Interviewer: The target is a lipoyl-binding domain-containing protein from Chloroflexota. The sequence used here, which may be one domain of it, is: MKTNKNQQHLRVKIQDTWYFVEILDIDSNPAKVLVDGVPVDVKIHEKPKVQKTENISQKNEPENNLHSSKKQFKSPMPGTIISFAIKEGDTIITGDEVCILEAMKMQQSLKAELSGIVKKINFQPGAQVATDDILVELE
The starting 92-residue minibinder is: GVLLEAKTPNGEWVPIDVSPGGEVTSEIDGETFRAKYEVDENRLYIELSSDDFPPINIEVEFDGPRSLKYILIVIAVVILLGYEYVIRIRRQ

Modelled complex:
Amino acid sequence: MKTNKNQQHLRVKIQDTWYFVEILDIDSNPAKVLVDGVPVDVKIHEKPKVQKTENISQKNEPENNLHSSKKQFKSPMPGTIISFAIKEGDTIITGDEVCILEAMKMQQSLKAELSGIVKKINFQPGAQVATDDILVELE
Amino acid sequence: GVLLEAKTPNGEWVPIDVSPGGEVTSEIDGETFRAKYEVDENRLYIELSSDDFPPINIEVEFDGPRSLKYILIVIAVVILLGYEYVIRIRRQ
Repeated sequence: MKTNKNQQHLRVKIQDTWYFVEILDIDSNPAKVLVDGVPVDVKIHEKPKVQKTENISQKNEPENNLHSSKKQFKSPMPGTIISFAIKEGDTIITGDEVCILEAMKMQQSLKAELSGIVKKINFQPGAQVATDDILVELE
Repeated sequence: GVLLEAKTPNGEWVPIDVSPGGEVTSEIDGETFRAKYEVDENRLYIELSSDDFPPINIEVEFDGPRSLKYILIVIAVVILLGYEYVIRIRRQ
């Protein structure tokens, strides 16, 4: 059976089982995919966009953050830093992964709540942090 | 980081975070799935794990171009397949 569209085929092996995957339209968003004939949609967000969510509803909160303190990313709970996904000098936006924190026997991906340029990273992998410890300072 | 969302056959959207370091995380029904991937010429190797399961080795063979978008879509599909595979085993 031939397809006339811009399709791509691939095979996925999980343990002893093969799955056949067809990407029907890689240029669409969401991208349309078939897995053994079952439809699956995949939406890609390269980076979360701050401006589309906060123009009016966040005007009180951003002004408080901008005036009362520097842009900072704080730990939401006590735990141990496993790794950082960013480096000093990086530009990050809301939703970007900042680090992985191990807390309460679970590893969690901590994501940026603000956008900015990474000015300083205050901890190293393996460090123990407390709630509200400043992990990253942004410009 | 790149955020992906994939819609399961049940109609649920599942968020998937892909880090620049090649690690992938997703939380589905309170269970954290982690994956590390490596790309070879025509193959993608993925090691999928969760808190409750040992790592599952997944091998992808592809025949097309290896654009970033293509790889991201493949990763999202692999995460969903791994989740469905785990759920199927549990229900038996």

Designer: The structures and binding outcomes we discuss are all computed by a structure prediction model; none is measured.

Interviewer: Trial 1 is E5K/A6V/R34Q. On the binder's first strand, Glu5 pairs backbone to backbone with the target's Lys43 and also hydrogen-bonds to and packs against the target's His45. Ala6 only grazes the target's Asp41 and Val42, and Arg34 has no steady contact. So if I introduce these mutations, does predicted binding go down?

Designer: No, the model has it holding steady, and the running best stays as it was. Lys5 keeps the backbone pairing but loses His45, while Val6 now packs on the target's Val42. One plausible reading is that the added greasy contact offsets the lost polar one.

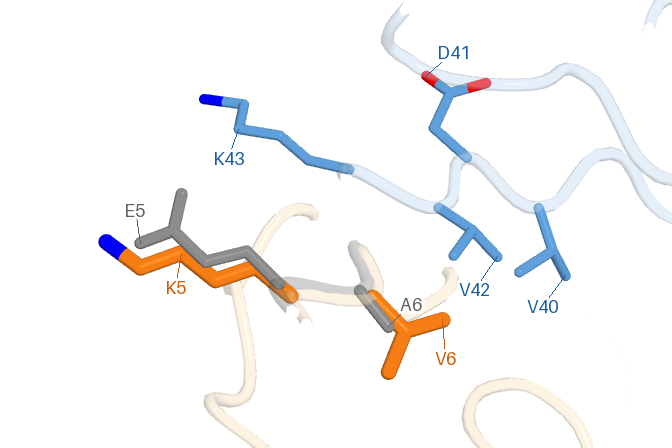
E5K and A6V near the target's Val40, Asp41, Val42 and Lys43, with old side chains gray, new ones orange and target residues blue. Each close-up shows one of several predicted models, with close polar atoms joined by dashes; the text goes by what most predictions agree on, which may be fewer bonds.

Interviewer: Trial 2 is V2I/L72Q/I73L/L81F. Val2 brushes the target's Ile44 and His45. On the binder's helix, Leu72 packs on the target's Ile44, Ile73 on its Ile23, Ile26, Ala31, Val42 and Ile44, and Leu81 on its Val12, Tyr19 and Val35. Where does the variant stand relative to the running best in terms of binding the target?

Designer: Far behind it, by prediction, so the mutations are dropped. The model no longer settles on a trustworthy pose, so there are no new contacts to read. Polar Gln72 facing a greasy patch is a likely contributor, but the four changes can't be separated.

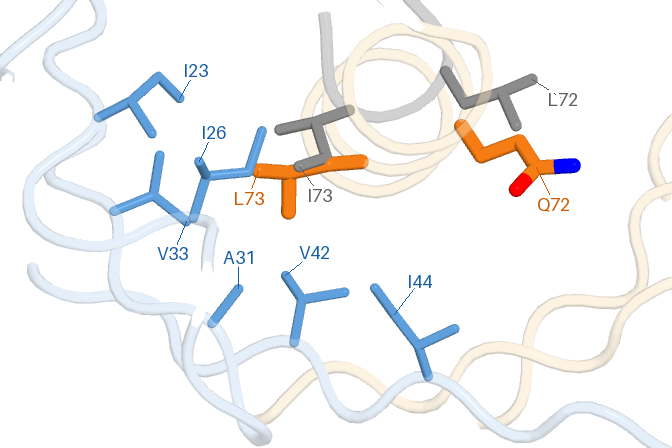
I73L and L72Q with the target's Ile23, Ile26, Ala31, Val33, Val42 and Ile44.

Interviewer: Trial 3 is K7Y/Y85F. Lys7, on the first strand, pairs through its backbone with the target's Asp41. Tyr85, near the end of the helix, packs on the target's Ile14 and Gln15. Any predicted binding benefit?

Designer: None. It's a liability in the model, a plain loss, and the running best stands. The placement becomes uncertain. Lys7 may suit the neighbourhood of the target's acidic Asp41 better than an uncharged Tyr does, though this trial doesn't isolate it.

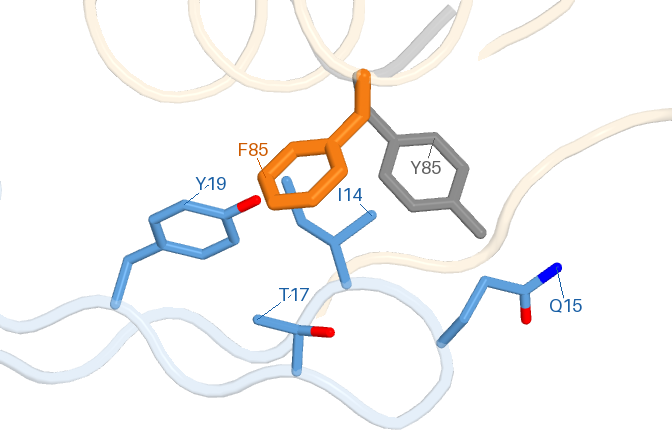
Y85F with the target's Ile14, Gln15, Thr17 and Tyr19.

Interviewer: Trial 4 repeats Y85F, now with E61D. Glu61, on the binder's sixth strand, pairs through its backbone with the target's Arg11, forms a salt bridge with it and packs on the target's Trp18. Does predicted binding go down with E61D/Y85F?

Designer: No, it stays about level in the model, and the running best is unchanged. Asp61 only skims the target's Leu10 and Arg11, and Phe85 still packs on Gln15. Phe keeps the aromatic ring, which may be why position 85 tolerates it here. That makes K7Y the likelier problem in trial 3.

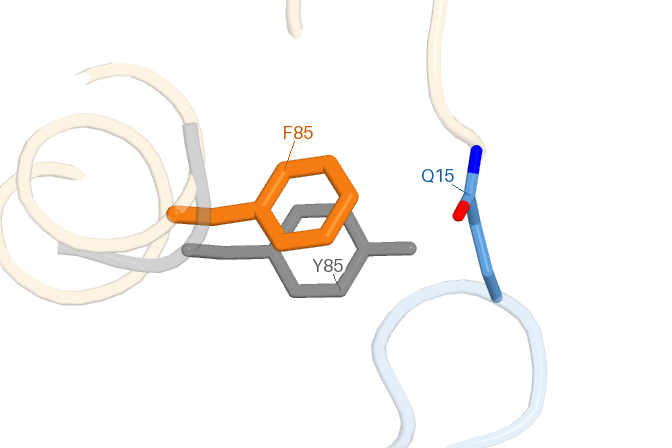
Y85F beside the target's Gln15.

Interviewer: Trial 5 is P20S/E23Q/K69I. Pro20 and Glu23 have no steady target contact. Lys69, early in the helix, hydrogen-bonds through its side chain to the backbone of the target's Ile26 and packs on Ile26 and Ile44. Where does this one stand against the running best?

Designer: Well behind, the model says, so it isn't kept. No dependable pose remains. Ile69 could still offer greasy contact, but it can't replace the lysine's hydrogen bond or charge. That is the likeliest cause, with the other two changes not ruled out.

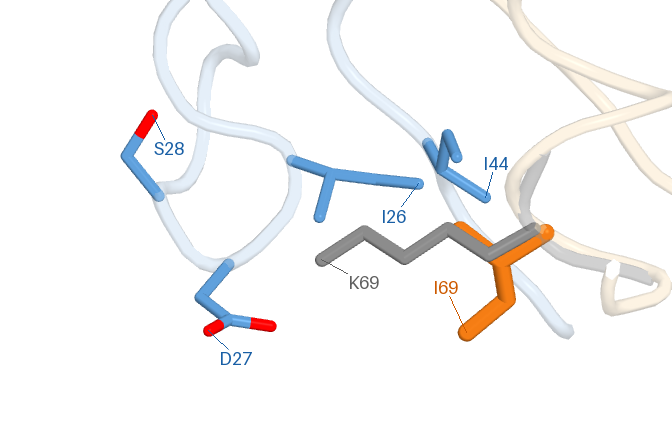
K69I near the target's Ile26, Asp27, Ser28 and Ile44.

Interviewer: Trial 6 is G1S/P20D/E27V/L81I. The first three positions have no steady contact; Leu81 packs on the target's Val12, Tyr19 and Val35. Any predicted benefit from these mutations?

Designer: No, a predicted liability, and the running best remains. The pose is again unreliable. Ile is as greasy as Leu but branches differently, so it may fill that pocket less well. The three companions leave this open.

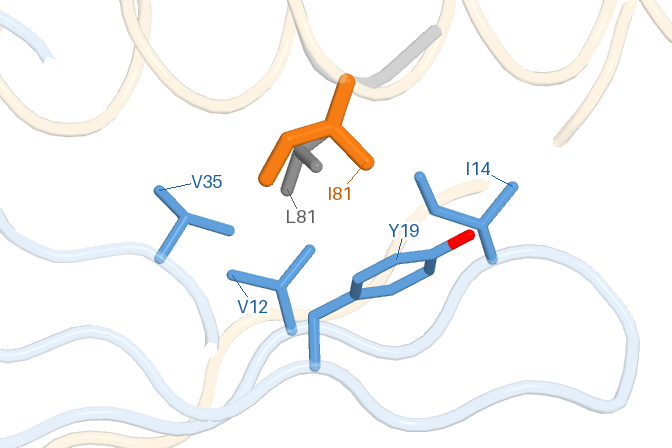
L81I with the target's Val12, Ile14, Tyr19 and Val35.

Interviewer: Trial 7 is P9E/I56L/L81V. Pro9 packs on the target's Val38, Ile56 on its Gln15, and Leu81 on the same three residues as before. Does predicted binding drop?

Designer: Yes, it drops plainly, and nothing is carried forward. The model gives no firm placement. Val81 is smaller than Leu and may leave space unfilled, while Glu9 puts a charge where Pro9 met a greasy valine. Either could contribute.

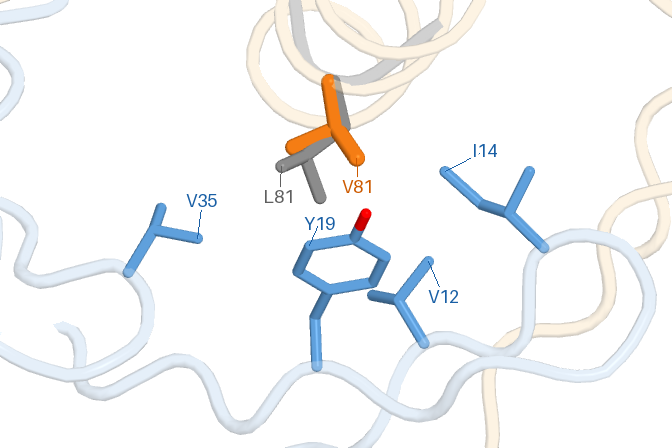
L81V with the target's Val12, Ile14, Tyr19 and Val35.

Interviewer: Trial 8 is A6V/S26A/E38F/I73V. Ala6 grazes the target's Asp41 and Val42, Ser26 and Glu38 have no steady contact, and Ile73 packs on the target's Ile23, Ile26, Ala31, Val42 and Ile44. Where does it stand relative to the running best?

Designer: Ahead, by prediction, so all four mutations are carried forward. The pose shifts. Val73 keeps only Val42 and Ile44, Val6 still touches lightly, and the binder's Val78 now packs on the target's Val12. Phe38 makes no steady contact yet. These contacts don't explain the gain.

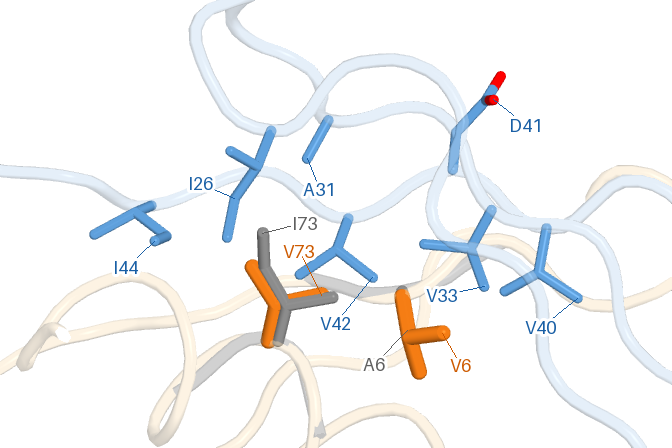
I73V and A6V with the target's Ile26, Ala31, Val33, Val40, Asp41, Val42 and Ile44.

Interviewer: Trial 9, on that new running best, is V6M/W13K/E59Q/V73M. Val6 brushes the target's Val40, Asp41 and Val42. Trp13, on the second strand, packs on its Pro30, Asp41 and Lys43. Glu59, on the sixth, pairs through its backbone with its Lys13, and Val73 packs on its Val42 and Ile44. Any predicted benefit?

Designer: None; it's a large predicted liability, and the running best stays. The pose is no longer credible. W13K removes a broad aromatic surface and sets a positive charge near the target's Lys43, a likely contributor among four changes.

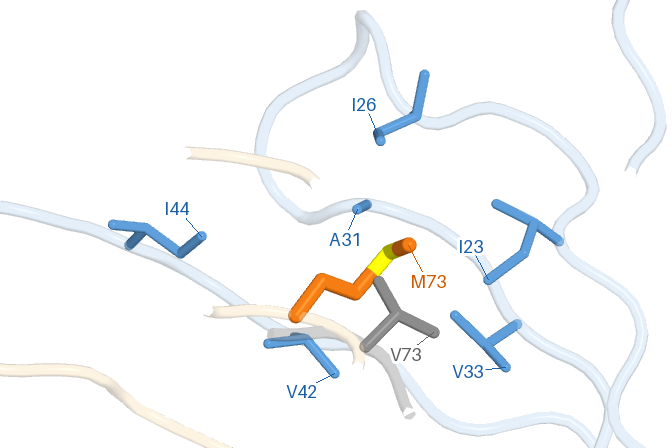
V73M with the target's Ile23, Ile26, Ala31, Val33, Val42 and Ile44.

Interviewer: Trial 10 is L4D/E5R/V39K/L72M. Leu4 packs on the target's Ile44, Glu5 keeps its Lys43 and His45 contacts, Val39 has no steady contact, and Leu72 touches Ile44 lightly. Does predicted binding go down?

Designer: Yes, very far, and the variant is set aside. The model finds no convincing pose. Asp4 would put a charge against a greasy residue, and Arg5 would bring positive charge towards the target's Lys43. Both look unfavourable, but neither is tested alone.

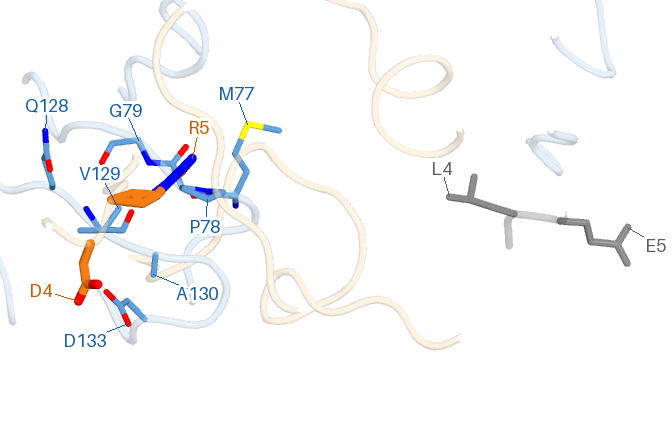
E5R and L4D with the target's Met77, Pro78, Gly79, Gln128, Val129, Ala130 and Asp133.

Interviewer: Trial 11 is D40R/L48F/E84L. None of the three old residues has a steady target contact. Where does the variant stand relative to the running best?

Designer: Ahead, in the model's estimate, so all three mutations are kept. The pose shifts and Arg40 packs on the target's Gln107. Elsewhere, the binder's Pro20 reaches Ile121, Tyr37 reaches Pro125 and Phe38 reaches Ile82. This wider, partly greasy contact may underlie the gain, though no single mutation can claim it.

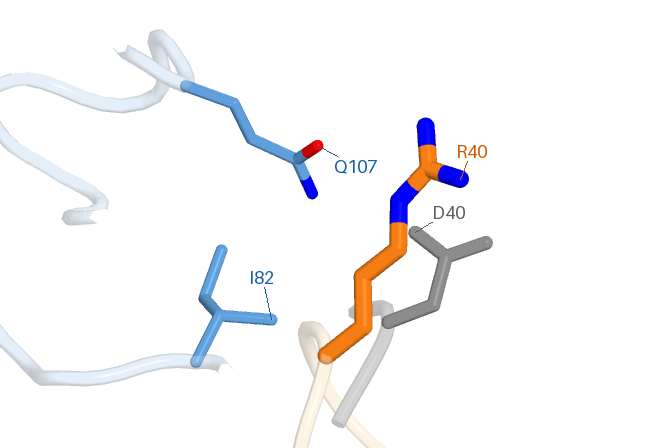
D40R with the target's Ile82 and Gln107.

Interviewer: Trial 12 is V2P/K36R/F53M. Val2 lightly touches the target's Ile44, His45 and Gln124; Lys36 and Phe53 have no steady contact. Any predicted binding benefit?

Designer: Yes, a plain predicted benefit, and all three are carried forward. Yet Pro2 only grazes His45, and Arg36 and Met53 gain no steady contact. The binder's Leu3, Val6 and Arg40 even lose their packing on the target's His45, Val42 and Gln107. The contacts don't account for this improvement.

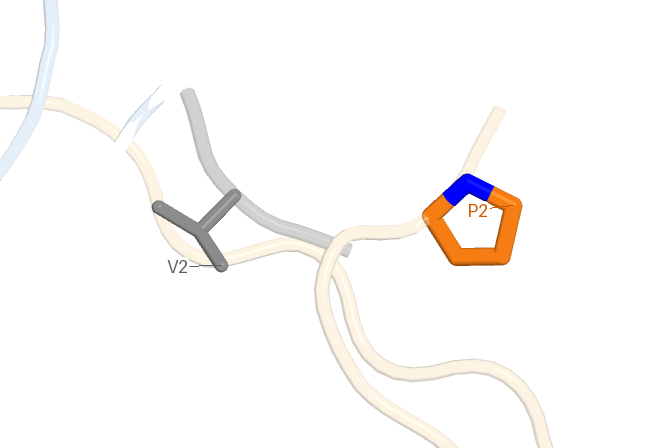
V2P, with no target residue close enough to be drawn.

Interviewer: Trial 13 is E5Q/I56T/E59R. Glu5 still pairs with the target's Lys43 and bonds to His45, Ile56 skims its Ile14 and Gln15, and Glu59 pairs through its backbone with its Lys13. Does predicted binding fall?

Designer: Yes, a long way, and the running best holds. Gln5 keeps the backbone pairing but loses His45. Thr56 touches as lightly as before, and Arg59 has no steady contact. The pose shifts, and the binder's Glu61 loses its salt bridge with the target's Arg11. Arg59 may be repelled by the target's Lys13, but E5Q could matter too.

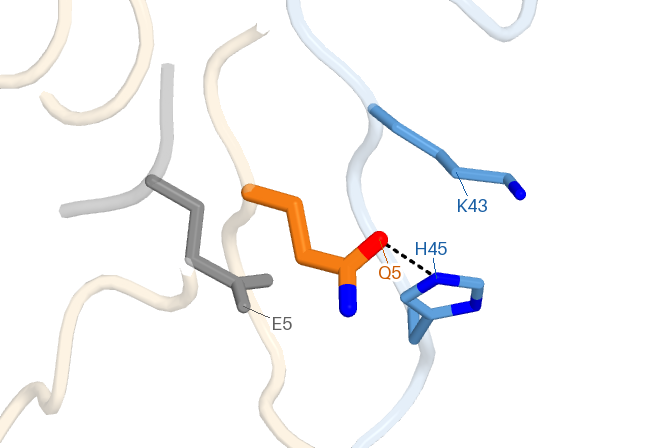
E5Q with the target's Lys43 and His45.

Interviewer: Trial 14 is E5Q/R66Q/V73N. Glu5 has the same contacts, Arg66 has none that are steady, and Val73 packs on the target's Ile26, Val42 and Ile44. Where does it stand against the running best?

Designer: Far behind, by prediction, so it is discarded. No trustworthy pose survives. Polar Asn73 is poorly matched to three greasy neighbours, which probably hurts, though E5Q is again present.

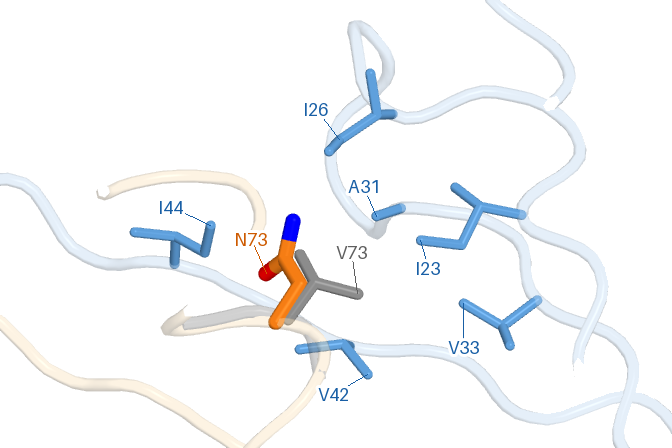
V73N with the target's Ile23, Ile26, Ala31, Val33, Val42 and Ile44.

Interviewer: Trial 15 is L68E/Y70Q. Leu68 has no steady contact, while Tyr70, on the helix, packs on the target's Leu10, Ile23 and Ile26. Any predicted benefit?

Designer: No benefit, no harm in the model, so the running best doesn't change. Gln70 keeps only Ile26. As the pose shifts, the binder's Phe62 packs on the target's Leu10, Lys69 forms a salt bridge with its Asp27, and Val73 reaches its Ile23. Val78 and Leu81 lose its Val12. Gains and losses may simply balance.

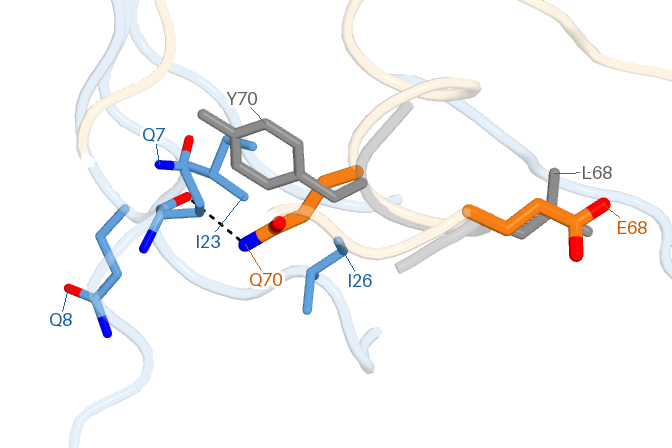
Y70Q and L68E with the target's Gln7, Gln8, Ile23 and Ile26.

Interviewer: Trial 16 is E47R/V74A. Glu47 has no steady contact; Val74, on the helix, packs on the target's Leu10. Does predicted binding go down?

Designer: No, it goes up plainly, and both mutations are kept. Ala74 barely meets Leu10, but the binder's Phe62 now packs there, Glu5 packs on the target's Lys43, and Asp63 pairs through its backbone with its His9. Some helix contacts are lost, including Tyr70 on Leu10. The smaller Ala74 may leave room for Phe62, but E47R isn't separated from it.

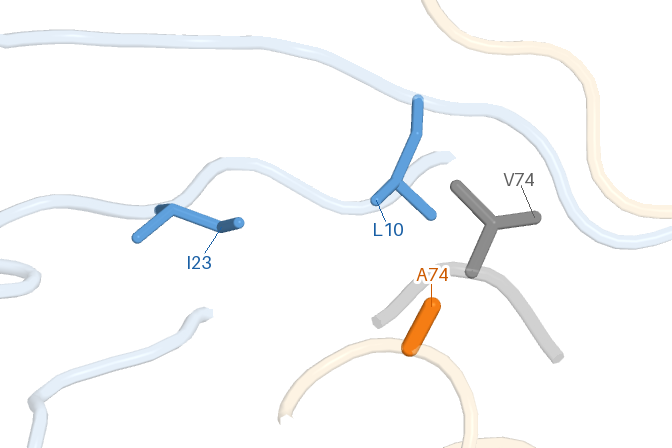
V74A with the target's Leu10 and Ile23.

Interviewer: Which design is best overall?

Designer: The trial 16 design, predicted to bind far better than the start. Its sequence is: GPLLEVKTPNGEWVPIDVSPGGEVTAEIDGETFRARYFVRENRLYIRFSSDDMPPINIEVEFDGPRSLKYILVAIAVVILLGYLYVIRIRRQ

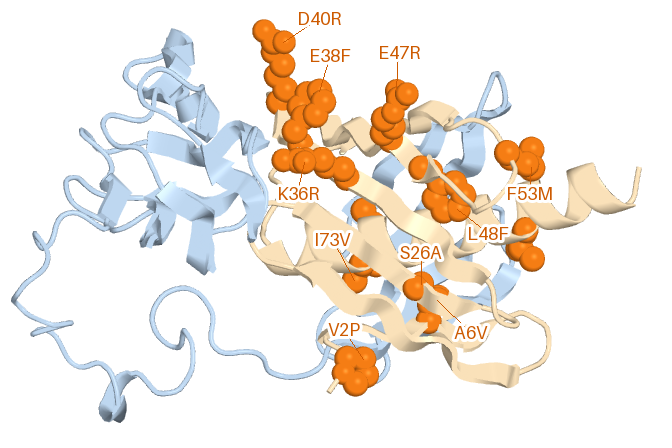
The whole final complex, with the target pale blue, the binder pale orange and the side chains changed from the start shown as orange spheres.

Interviewer: So what does this target want from a binder?

Designer: The predictions favor two binder strands along the target's edges and a greasy helix between them. On the first strand, Leu3, Glu5 and Lys7 pair through their backbones with the target's His45, Lys43 and Asp41. Leu4 should stay greasy for Ile44. Glu5 suits its basic surroundings: Lys was tolerated once, but Gln and Arg appear only in variants that fell far. Trp13 offers a broad surface to Pro30, Asp41, Val42 and Lys43.

On the sixth strand, Glu59 and Glu61 pair with the target's Lys13 and Arg11. Gln and Arg at 59 appear only in losing sets, while Asp at 61 was tolerated. Ile58, Val60 and Phe62 supply greasy contact with Ile14 and Leu10.

On the helix, position 73 favors Val. Leu, Met and Asn all came with large losses, though never alone. Leu81 fits Val12, Ile14, Tyr19 and Val35; Phe, Ile and Val there all sat in losing sets. Lys69 can reach Asp27 while packing on Ile26 and Ile44. Tyr70 packs well, yet Gln was tolerated, and small Ala is acceptable at 74.

On the fourth strand, Tyr37 and Phe38 extend the contact to Pro125, Ile82 and Ser83. Arg36 is less clear-cut: it packs on Lys87 and bonds to the backbone of Phe84, but sits near a like charge.

What to avoid, then, is polar or charged side chains against the target's greasy patches, extra positive charge beside its Lys13 and Lys43, and reshaping the helix residues that fill its pocket. Most of these mutations were tried in groups, so each is a lead to test singly rather than a settled rule.